# Tuning an antibody Fv against a DUF6559 family protein

How does an antibody grip a surface where acidic, basic and aromatic side chains sit close together? This largely helical site on a DUF6559 family protein from an uncultured Psychrobacter species poses that problem. Burying a charged group costs it its surrounding water, so a binder must balance close packing against the need for polar partners.

Target sequence: MKLFASYANFKKDCAIHAYMVRLPTMLSANYDRSERYTPEQVIKSIEISTLPQDYKSYAVAMFCDRDAFERYYQTADAPWVYDEIRAKIARLHFRGYISFSVADVYSVSDACNSSSSSGCSSDSGSSDGGGGD

Starting Fv: VH: EVQLQESGPSLVKPSQTLSLTCSVTGDSIRYDWWSWIRKFPGNKLEYMGYIDYSGSTYYHPSLKSRISITRDTSKNQYYLQLNSVTTEDTATYYCARFELDYWGQGTSVTVSS VL: DIVLTQSPATLSVTPGDSVSLSCRASQSISYALHWYQQKSHESPRLLIKYVKYSVSGIPSRFSGSGSGTDFTLSINSVETEDFGMYFCQQNLGLNYTFGGGTKLEIK

Structure prediction before any mutation:
């Protein structure tokens, strides 16, 4: 099957989900639970893990404020980049509410990791689990 | 690249169900989110809802009791059903990718006796 | 619903003029504001997303500005192919809304 642009977006969405569910536990273990993290803390936590390695900027946008993101990625002259990324995360996980906080991310992660709730499985960004059809 | 095309009846009687098909080429509908939008006479646009790549849907609250969006990934098509139509449902109906960057040509639907 | 109010409803200009189209949101939508063009008998065409990001293939004479509640689409030196309807659209949630449109017509 030919790889389409929509498949790449799907893999990105799977990575975002993995960060949403798994990264808060890693950040709290490595740096204590916080309402704010640095890009360096987020990146390092991903690099030492089995999380997807190709979409780290989405995790940085998830856990860091605009100023930190724009400083780290040097995007101060392109302010829509942070908004576009946050809008995608919000579409997937917060009903489009782009003002979600790290506390909101922890709430989603805690609910998924409490084992007796609804199944919170993700197709990781490294999986080609797209059966045709 | 991505192309969308609406098809279905141009005339529907009041109280009947409007059924439209969106045929997508150039990409698979399986891996994205897909929308229906309509434009009323007088140029008012209304976002009707979407279906996501898991098959879950969102519907505008004003349509929630009458609308259904479904898909068939084997045909690369997704569908709109709007039940119990009235003359106020007369509009041009568009299918579009969720990001609203690719639109179909639109299909004009008139609801009248 | 977030209401988007566009003004003016109609803008009559001569080719070569520069114009500004206004879109005002009923509450802050940050940068979640997008601009579409629709010519007669055509589907809407995305021009600018997130206030300022021109989509590939859109002429440089189109530009956007604003944030929060007040947004502007500017067309520098209007060309004959620019006449038609212009809509703003917000995506600050899943309940997308559109402005009522500005008709750009030849004077």
């Amino acid at each position: 099957m030919k790889l389409f642009a929509s498949y790449a977006n799907f893999k990105k969405d799977c990575a975002i989900h993995a960060y949403m569910v798994r990264l808060p536990t890693m950040l709290s273990a490595n740096y204590d639970r916080s309402e704010r993290y640095t890009p360096e803390q987020v990146i390092k936590s991903i690099e030492i893990s089995t999380l997807p390695q190709d979409y780290k900027s989405y995790a940085v946008a998830m856990f860091c404020d605009r100023d930190a993101f724009e400083r780290y990625y040097q995007t101060a002259d392109a302010p829509w980049v942070y908004d576009e990324i946050r809008a995608k995360i919000a579409r997937l996980h917060f009903r489009g509410y782009i003002s979600f906080s790290v506390a909101d991310v922890y709430s989603v992660s805690d609910a998924c990791n409490s084992s007796s709730s609804s199944g919170c499985s993700s197709d990781s960004g490294s999986s080609d689990g797209g059966g045709g059809d | 690249e991505v192309q969308l095309q609406e098809s279905g009846p141009s005339l529907v009687k009041p109280s009947q169900t409007l059924s439209l098909t969106c045929s997508v080429t150039g990409d698979s509908i399986r891996y994205d989110w897909w929308s229906w939008i309509r434009k009323f006479p007088g140029n008012k646009l209304e976002y009707m809802g979407y279906i996501d790549y898991s098959g879950s849907t969102y519907y505008h609250p004003s349509l929630k009791s009458r609308i259904s969006i479904t898909r068939d990934t084997s045909k690369n098509q997704y569908y709109l059903q709007l039940n119990s139509v009235t003359t106020e449902d007369t509009a041009t109906y568009y299918c579009a990718r969720f990001e609203l960057d690719y639109w179909g040509q639109g299909t004009s639907v008139t609801v009248s006796s | 619903d977030i209401v988007l109010t566009q003004s003016p409803a109609t803008l009559s200009v001569t080719p070569g003029d520069s114009v500004s189209l206004s879109c005002r949101a009923s509450q802050s939508i940050s940068y979640a504001l997008h601009w579409y063009q629709q010519k007669s008998h055509e589907s809407p065409r995305l021009l600018i997303k997130y206030v300022k990001y021109s989509v590939s293939g859109i002429p440089s004479r189109f530009s956007g500005s604003g944030s929060g509640t007040d947004f502007t689409l500017s067309i520098n030196s209007v060309e004959t192919e620019d006449f038609g309807m212009y809509f703003c659209q917000q995506n600050l949630g899943l309940n997308y809304t559109f402005g009522g449109g500005t008709k750009l017509e030849i004077k």

All structures and effects on binding described here are inferred from a model's predictions, not measured. HC and LC denote the antibody's heavy and light chains, and numbering is sequential along each chain. Each trial is compared with the parent, the best design up to that point.

At the start, the HC meets target Phe4, Ser6, Tyr7, Phe10 and Asp13, while the LC meets target Trp80, Glu84, Arg95 and Ile98. Both chains touch target Arg91.

1. Changing LC leucine 94 to isoleucine is predicted to weaken binding. In the parent, this CDR-L3 leucine rests against target Arg91 and Arg95. With isoleucine, the model finds no arrangement it can trust, so there are no new contacts to read. Branching closer to the backbone may suit this loop poorly, but that is conjecture. Leucine stays.

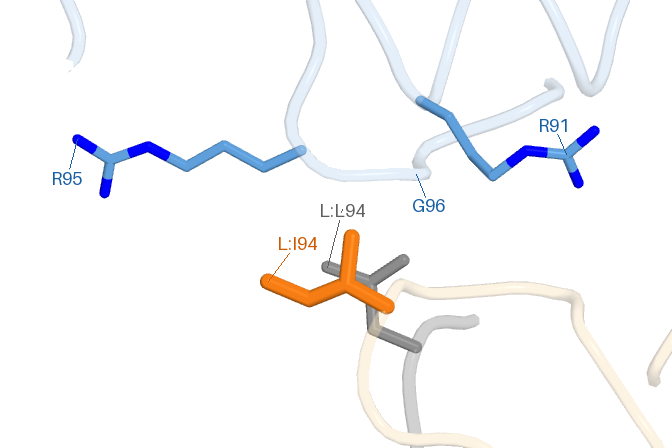
LC leucine 94 to isoleucine near target Arg91, Arg95 and Gly96, with the old side chain gray, the new one orange and target residues blue. In every panel, a dashed line is a polar contact in that particular model; a bond that most other predictions lack is treated as absent in the text.

2. Changing LC leucine 92 to tyrosine is also expected to weaken binding. The leucine, in the same loop, makes a hydrophobic contact with target Ile98. The variant's placement is again too uncertain to interpret, so a poor fit of the larger ring is only a possibility. The parent is kept.

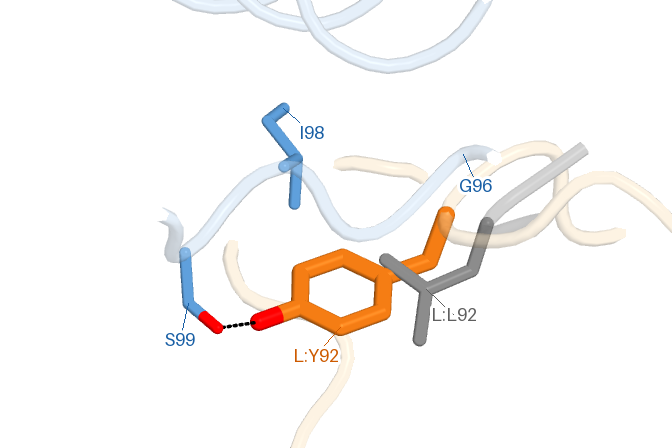
LC leucine 92 to tyrosine near target Gly96, Ile98 and Ser99.

3. Changing HC tyrosine 53 to arginine is predicted to strengthen binding. This CDR-H2 tyrosine lies against target Phe10 and Asp13 and hydrogen-bonds to the aspartate. Arginine keeps both contacts and turns the hydrogen bond into a salt bridge. It plausibly suits the spot because it offers both a long stem for packing and a positive tip for the acid. Some LC contacts also rearrange, and this design becomes the parent.

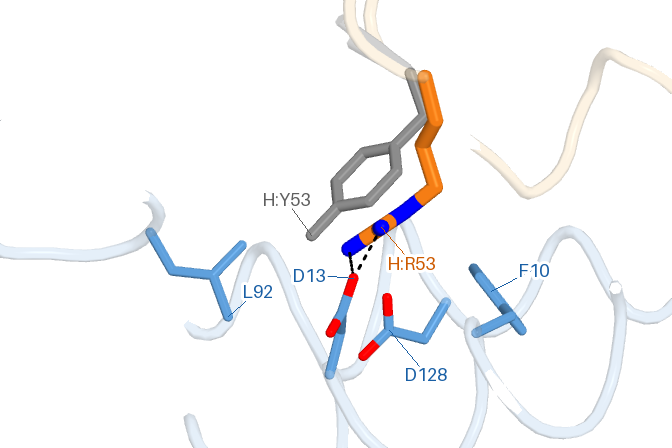
HC tyrosine 53 to arginine beside target Phe10, Asp13, Leu92 and Asp128.

4. Changing HC phenylalanine 98 to aspartate strengthens predicted binding. The CDR-H3 ring merely leans on target Arg91, whereas aspartate forms a salt bridge with it. The Fv shifts, and HC Tyr47 gains a hydrogen bond to Arg91 while HC Tyr50 settles against it. Although a few LC contacts are lost, giving the arginine a countercharge and more neighbors appears to outweigh them. Aspartate is carried forward.

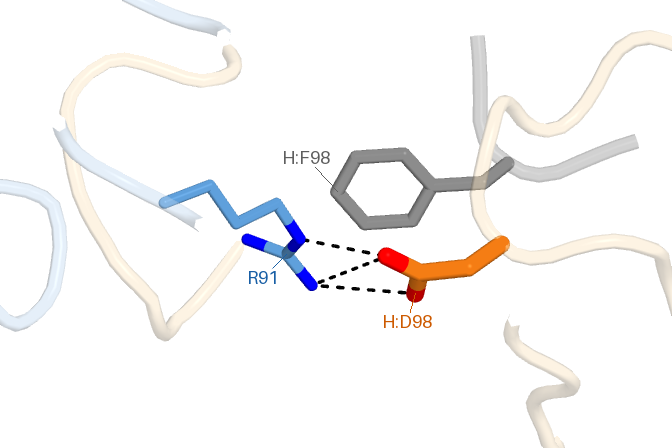
HC phenylalanine 98 to aspartate beside target Arg91.

5. Changing HC aspartate 98 to glutamate is predicted to weaken binding. Glutamate preserves the salt bridge to target Arg91 and even adds some packing against it, so the contacts do not account for the decline. Aspartate remains.

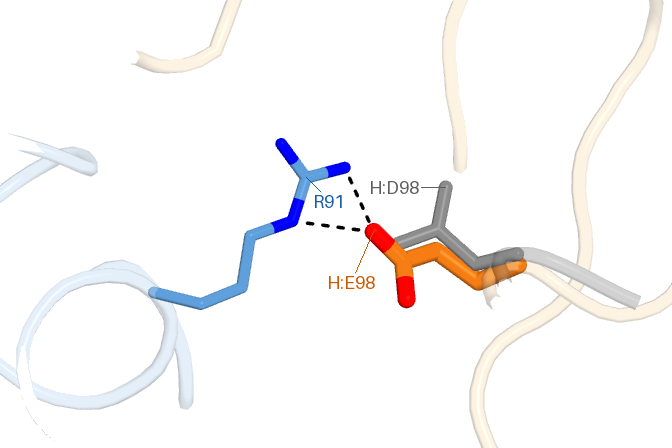
HC aspartate 98 to glutamate beside target Arg91.

6. Changing HC arginine 53 back to tyrosine gives weaker predicted binding. The ring still touches target Phe10 and Asp13, but the salt bridge is gone, as is another between LC Lys49 and target Glu84. This reversal supports trial 3: arginine is preferred with either phenylalanine or aspartate at HC position 98, and it is retained.

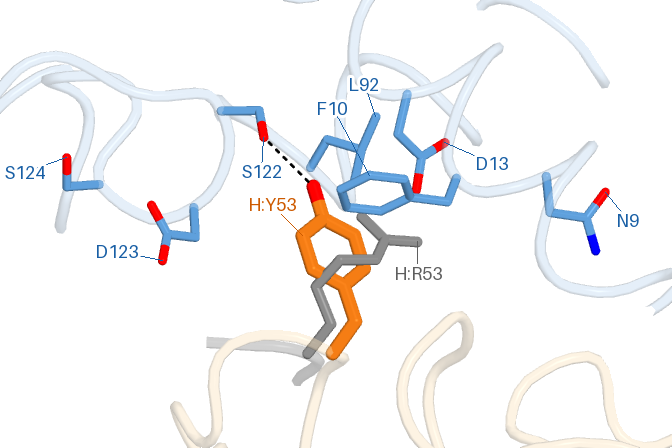
HC arginine 53 to tyrosine among target residues including Asn9, Phe10, Asp13 and Asp123.

7. Changing LC lysine 52 to arginine leaves predicted binding about the same. At this CDR-L2 position, both long, positive side chains lie against target Trp80. The contact seems indifferent to which charged tip is present, and the parent keeps lysine.

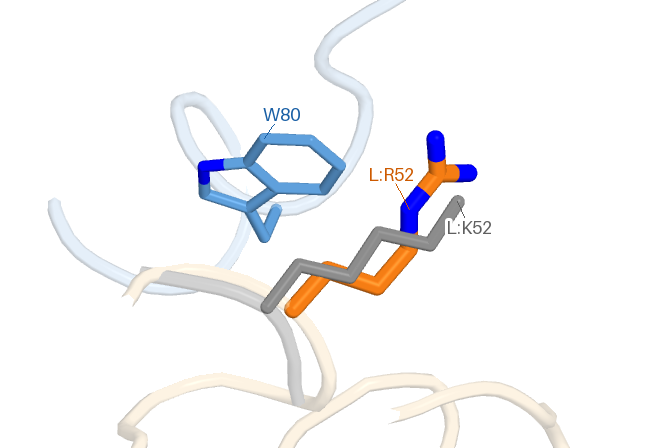
LC lysine 52 to arginine beside target Trp80.

8. Changing LC leucine 94 to alanine is expected to weaken binding. Alanine retains the backbone hydrogen bond to target Arg91 and the contact with Arg95, and adds a backbone bond to the latter. However, it no longer packs against Arg91, and the Fv moves so that HC Arg53 approaches the like charge of target Lys88. Since isoleucine also falls short, leucine's particular reach and shape probably matter. It stays.

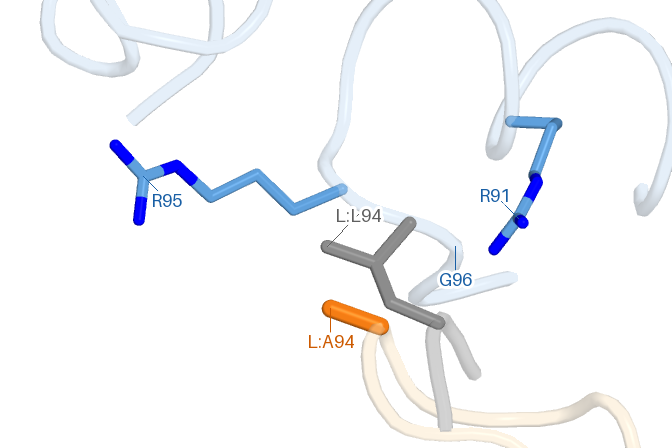
LC leucine 94 to alanine near target Arg91, Arg95 and Gly96.

9. Changing LC tyrosine 96 to serine is predicted to weaken binding sharply. The CDR-L3 tyrosine both flanks target Arg91 and hydrogen-bonds to it, while serine makes no lasting contact with the target. As the Fv repositions, HC Tyr47 and Tyr50 also let go of Arg91, and the LC Lys49 salt bridge breaks. A hydroxyl alone seems insufficient without the ring that carries it to the arginine. Tyrosine is kept.

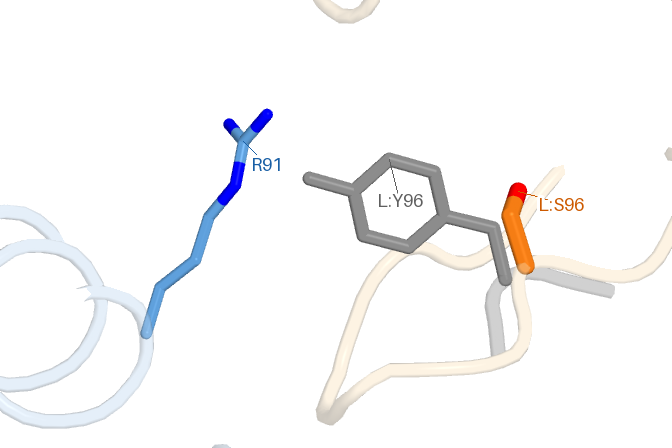
LC tyrosine 96 to serine near target Arg91.

10. Changing LC tyrosine 50 to valine has little effect on predicted binding. Both residues touch target Trp80 and Glu84 from CDR-L2. A shift costs the LC Lys49 salt bridge but brings hydrogen bonds from HC Asp32 and Arg97 to target Ser6, which may compensate. The ring looks dispensable in this design, but with no gain the parent stands.

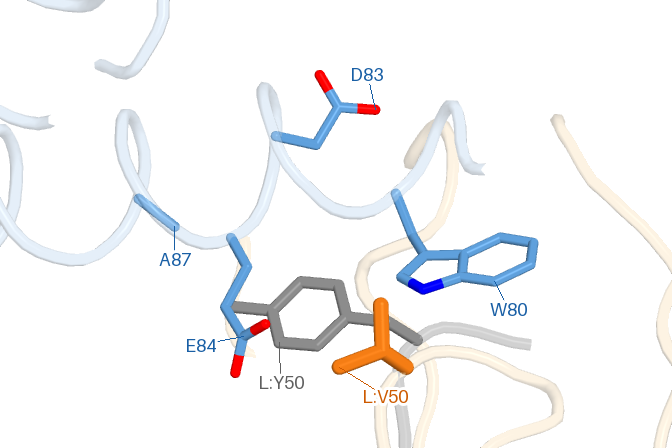
LC tyrosine 50 to valine near target Trp80, Asp83, Glu84 and Ala87.

11. Changing LC tyrosine 31 to valine is predicted to weaken binding. This CDR-L1 tyrosine spans target Pro79, Trp80 and Asp83, whereas valine reaches only Asp83. The Fv shifts, and neighboring LC Ser30 loses its hydrogen bond to that aspartate. Unlike the tyrosine in trial 10, this one seems to need its breadth to cover the surface, and it remains.

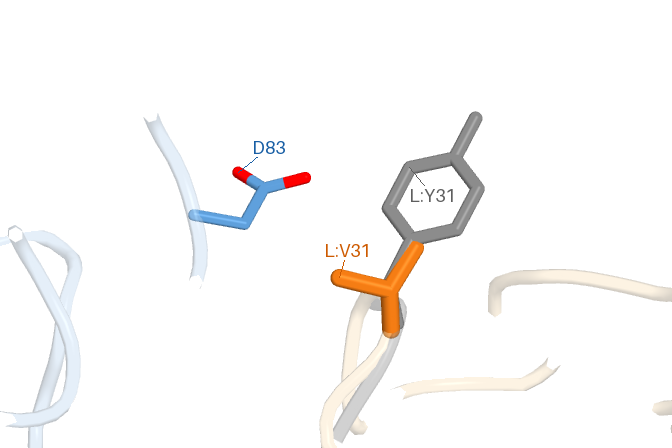
LC tyrosine 31 to valine near target Asp83, with the old binder laid onto the new pose.

12. Changing LC alanine 32 to leucine strengthens predicted binding substantially. The CDR-L1 alanine has no consistent contact with the target, but leucine reaches target Asp83, Ala87 and Ile98. It probably fills vacant space between the helix and the following loop, burying nonpolar surface. The Fv resettles, losing the LC Lys49 salt bridge while gaining contacts that include HC Arg53 with target Asp123. This design is the new parent.

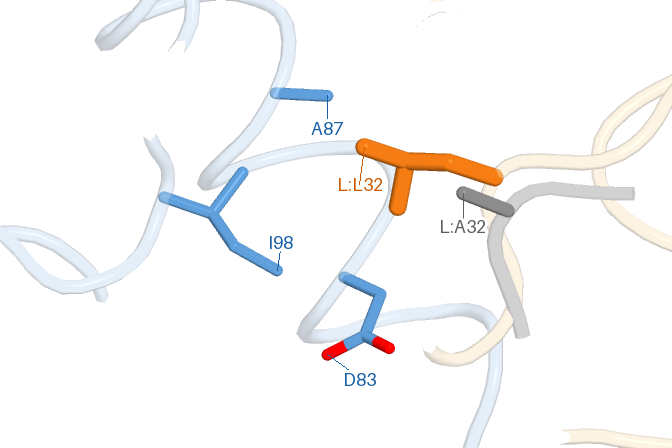
LC alanine 32 to leucine beside target Asp83, Ala87 and Ile98.

13. Changing HC aspartate 98 to glutamate, now alongside LC Leu32, leaves predicted binding roughly level. Glutamate again keeps the salt bridge and packs against target Arg91. HC Asp32 gains a salt bridge to that arginine too, while HC Tyr47, HC Tyr50 and the LC Leu94 backbone lose their interactions with it. These effects may cancel. Comparison with trial 5 shows that a change's effect can depend on the parent. Aspartate stays.

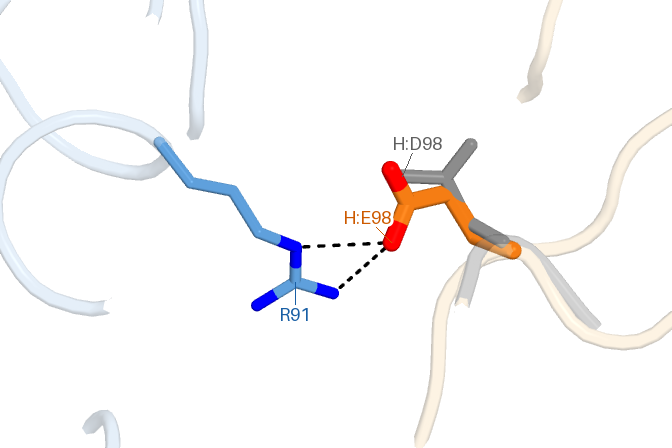
HC aspartate 98 to glutamate beside target Arg91.

14. Changing LC tyrosine 31 to aspartate is expected to weaken binding greatly. The tyrosine's packing on target Pro79, Trp80 and Asp83 disappears, along with its backbone hydrogen bond to Asp83. In their place, two negative charges sit close together. LC Ser30 also loses its bond to Asp83, and LC Leu32 its contact with target Ala87. Repulsion likely compounds the lost coverage seen with valine, so tyrosine is retained.

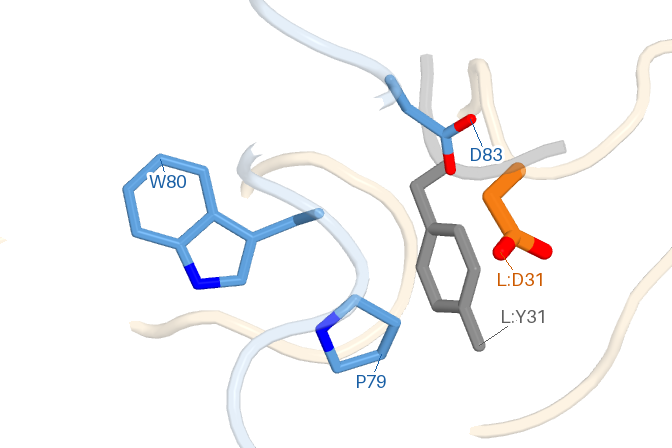
LC tyrosine 31 to aspartate near target Pro79, Trp80 and Asp83.

15. Changing HC glycine 26 to aspartate makes no clear difference to predicted binding. Either residue only grazes target Phe4 from CDR-H1. A charge at this margin probably stays in water, where it neither helps nor hinders. The parent is unchanged.

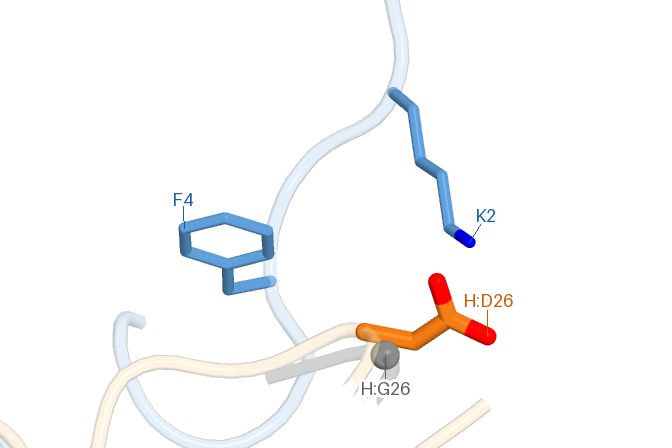
HC glycine 26 to aspartate near target Lys2 and Phe4.

16. Changing LC glycine 93 to threonine weakens predicted binding. The CDR-L3 glycine forms a main-chain hydrogen bond with the backbone of target Gly96. Threonine loses it and only brushes target Arg91. Its neighbors gain some packing, but LC Leu94 loses its backbone bond to target Arg95 and LC Leu92 leaves target Tyr97. A side chain here may prevent the two loops from pairing closely. Glycine stays.

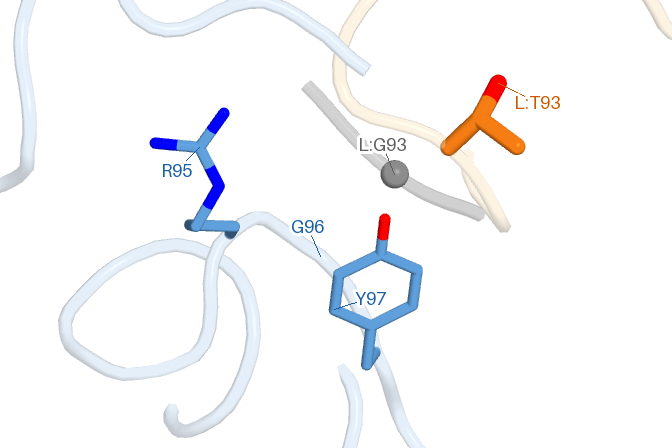
LC glycine 93 to threonine near target Arg95, Gly96 and Tyr97.

17. Changing LC glycine 93 to glutamine causes a large drop in predicted binding. Again the backbone bond to target Gly96 gives way to a glancing contact with Arg91. LC Leu92, Tyr50 and Tyr53 lose contacts with target Tyr97, Ala87 and Glu84, respectively. That both a branched and a long, flexible residue fare worse suggests a need for glycine's small size or backbone freedom. The parent is kept.

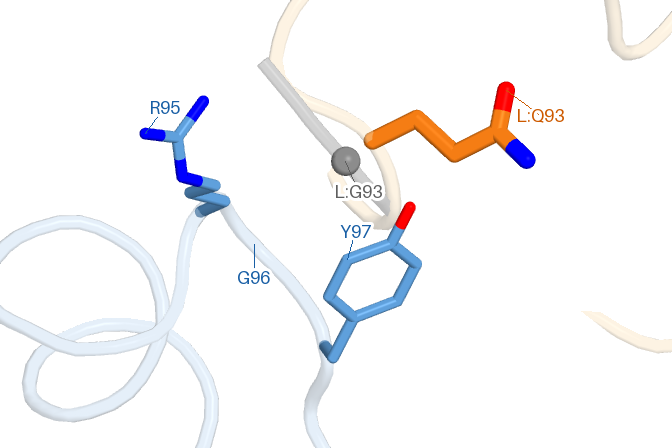
LC glycine 93 to glutamine near target Arg95, Gly96 and Tyr97.

The best design overall comes from trial 12 and combines HC tyrosine 53 to arginine, HC phenylalanine 98 to aspartate and LC alanine 32 to leucine. Its interface is modelled with confidence, and it is predicted to bind much more strongly than the starting Fv.

Final Fv: VH: EVQLQESGPSLVKPSQTLSLTCSVTGDSIRYDWWSWIRKFPGNKLEYMGYIDRSGSTYYHPSLKSRISITRDTSKNQYYLQLNSVTTEDTATYYCARDELDYWGQGTSVTVSS VL: DIVLTQSPATLSVTPGDSVSLSCRASQSISYLLHWYQQKSHESPRLLIKYVKYSVSGIPSRFSGSGSGTDFTLSINSVETEDFGMYFCQQNLGLNYTFGGGTKLEIK

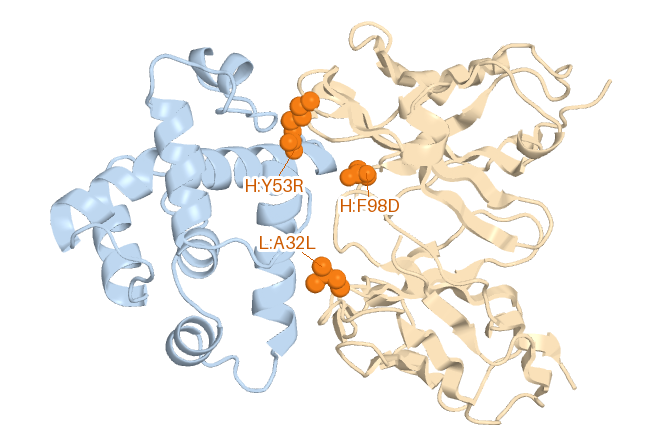
The whole final complex, with the target pale blue, the binder pale orange and side chains that differ from the start shown as orange spheres.

For this target, the predictions favor complementary charges at two points. Target Asp13 is better served by arginine than tyrosine at HC position 53. Target Arg91 prefers an acid at HC position 98, with aspartate the more dependable choice, and is flanked by LC Tyr96, HC Tyr47 and HC Tyr50. HC Asp27 and Tyr31 hold the target's N-terminal region around Ser6, though neither is varied here.

On the LC, the predictions favor well-fitted shapes: a broad ring at position 31 across target Pro79, Trp80 and Asp83, and leucine at position 32 reaching target Ala87 and Ile98. In CDR-L3, they favor Leu92, Gly93 and Leu94 against the target loop from Arg95 to Tyr97. HC position 26 and LC positions 50 and 52 tolerate the changes tried. The things to avoid are an acid facing target Asp83, a side chain at LC position 93, and trimming the residues at LC positions 31, 94 or 96.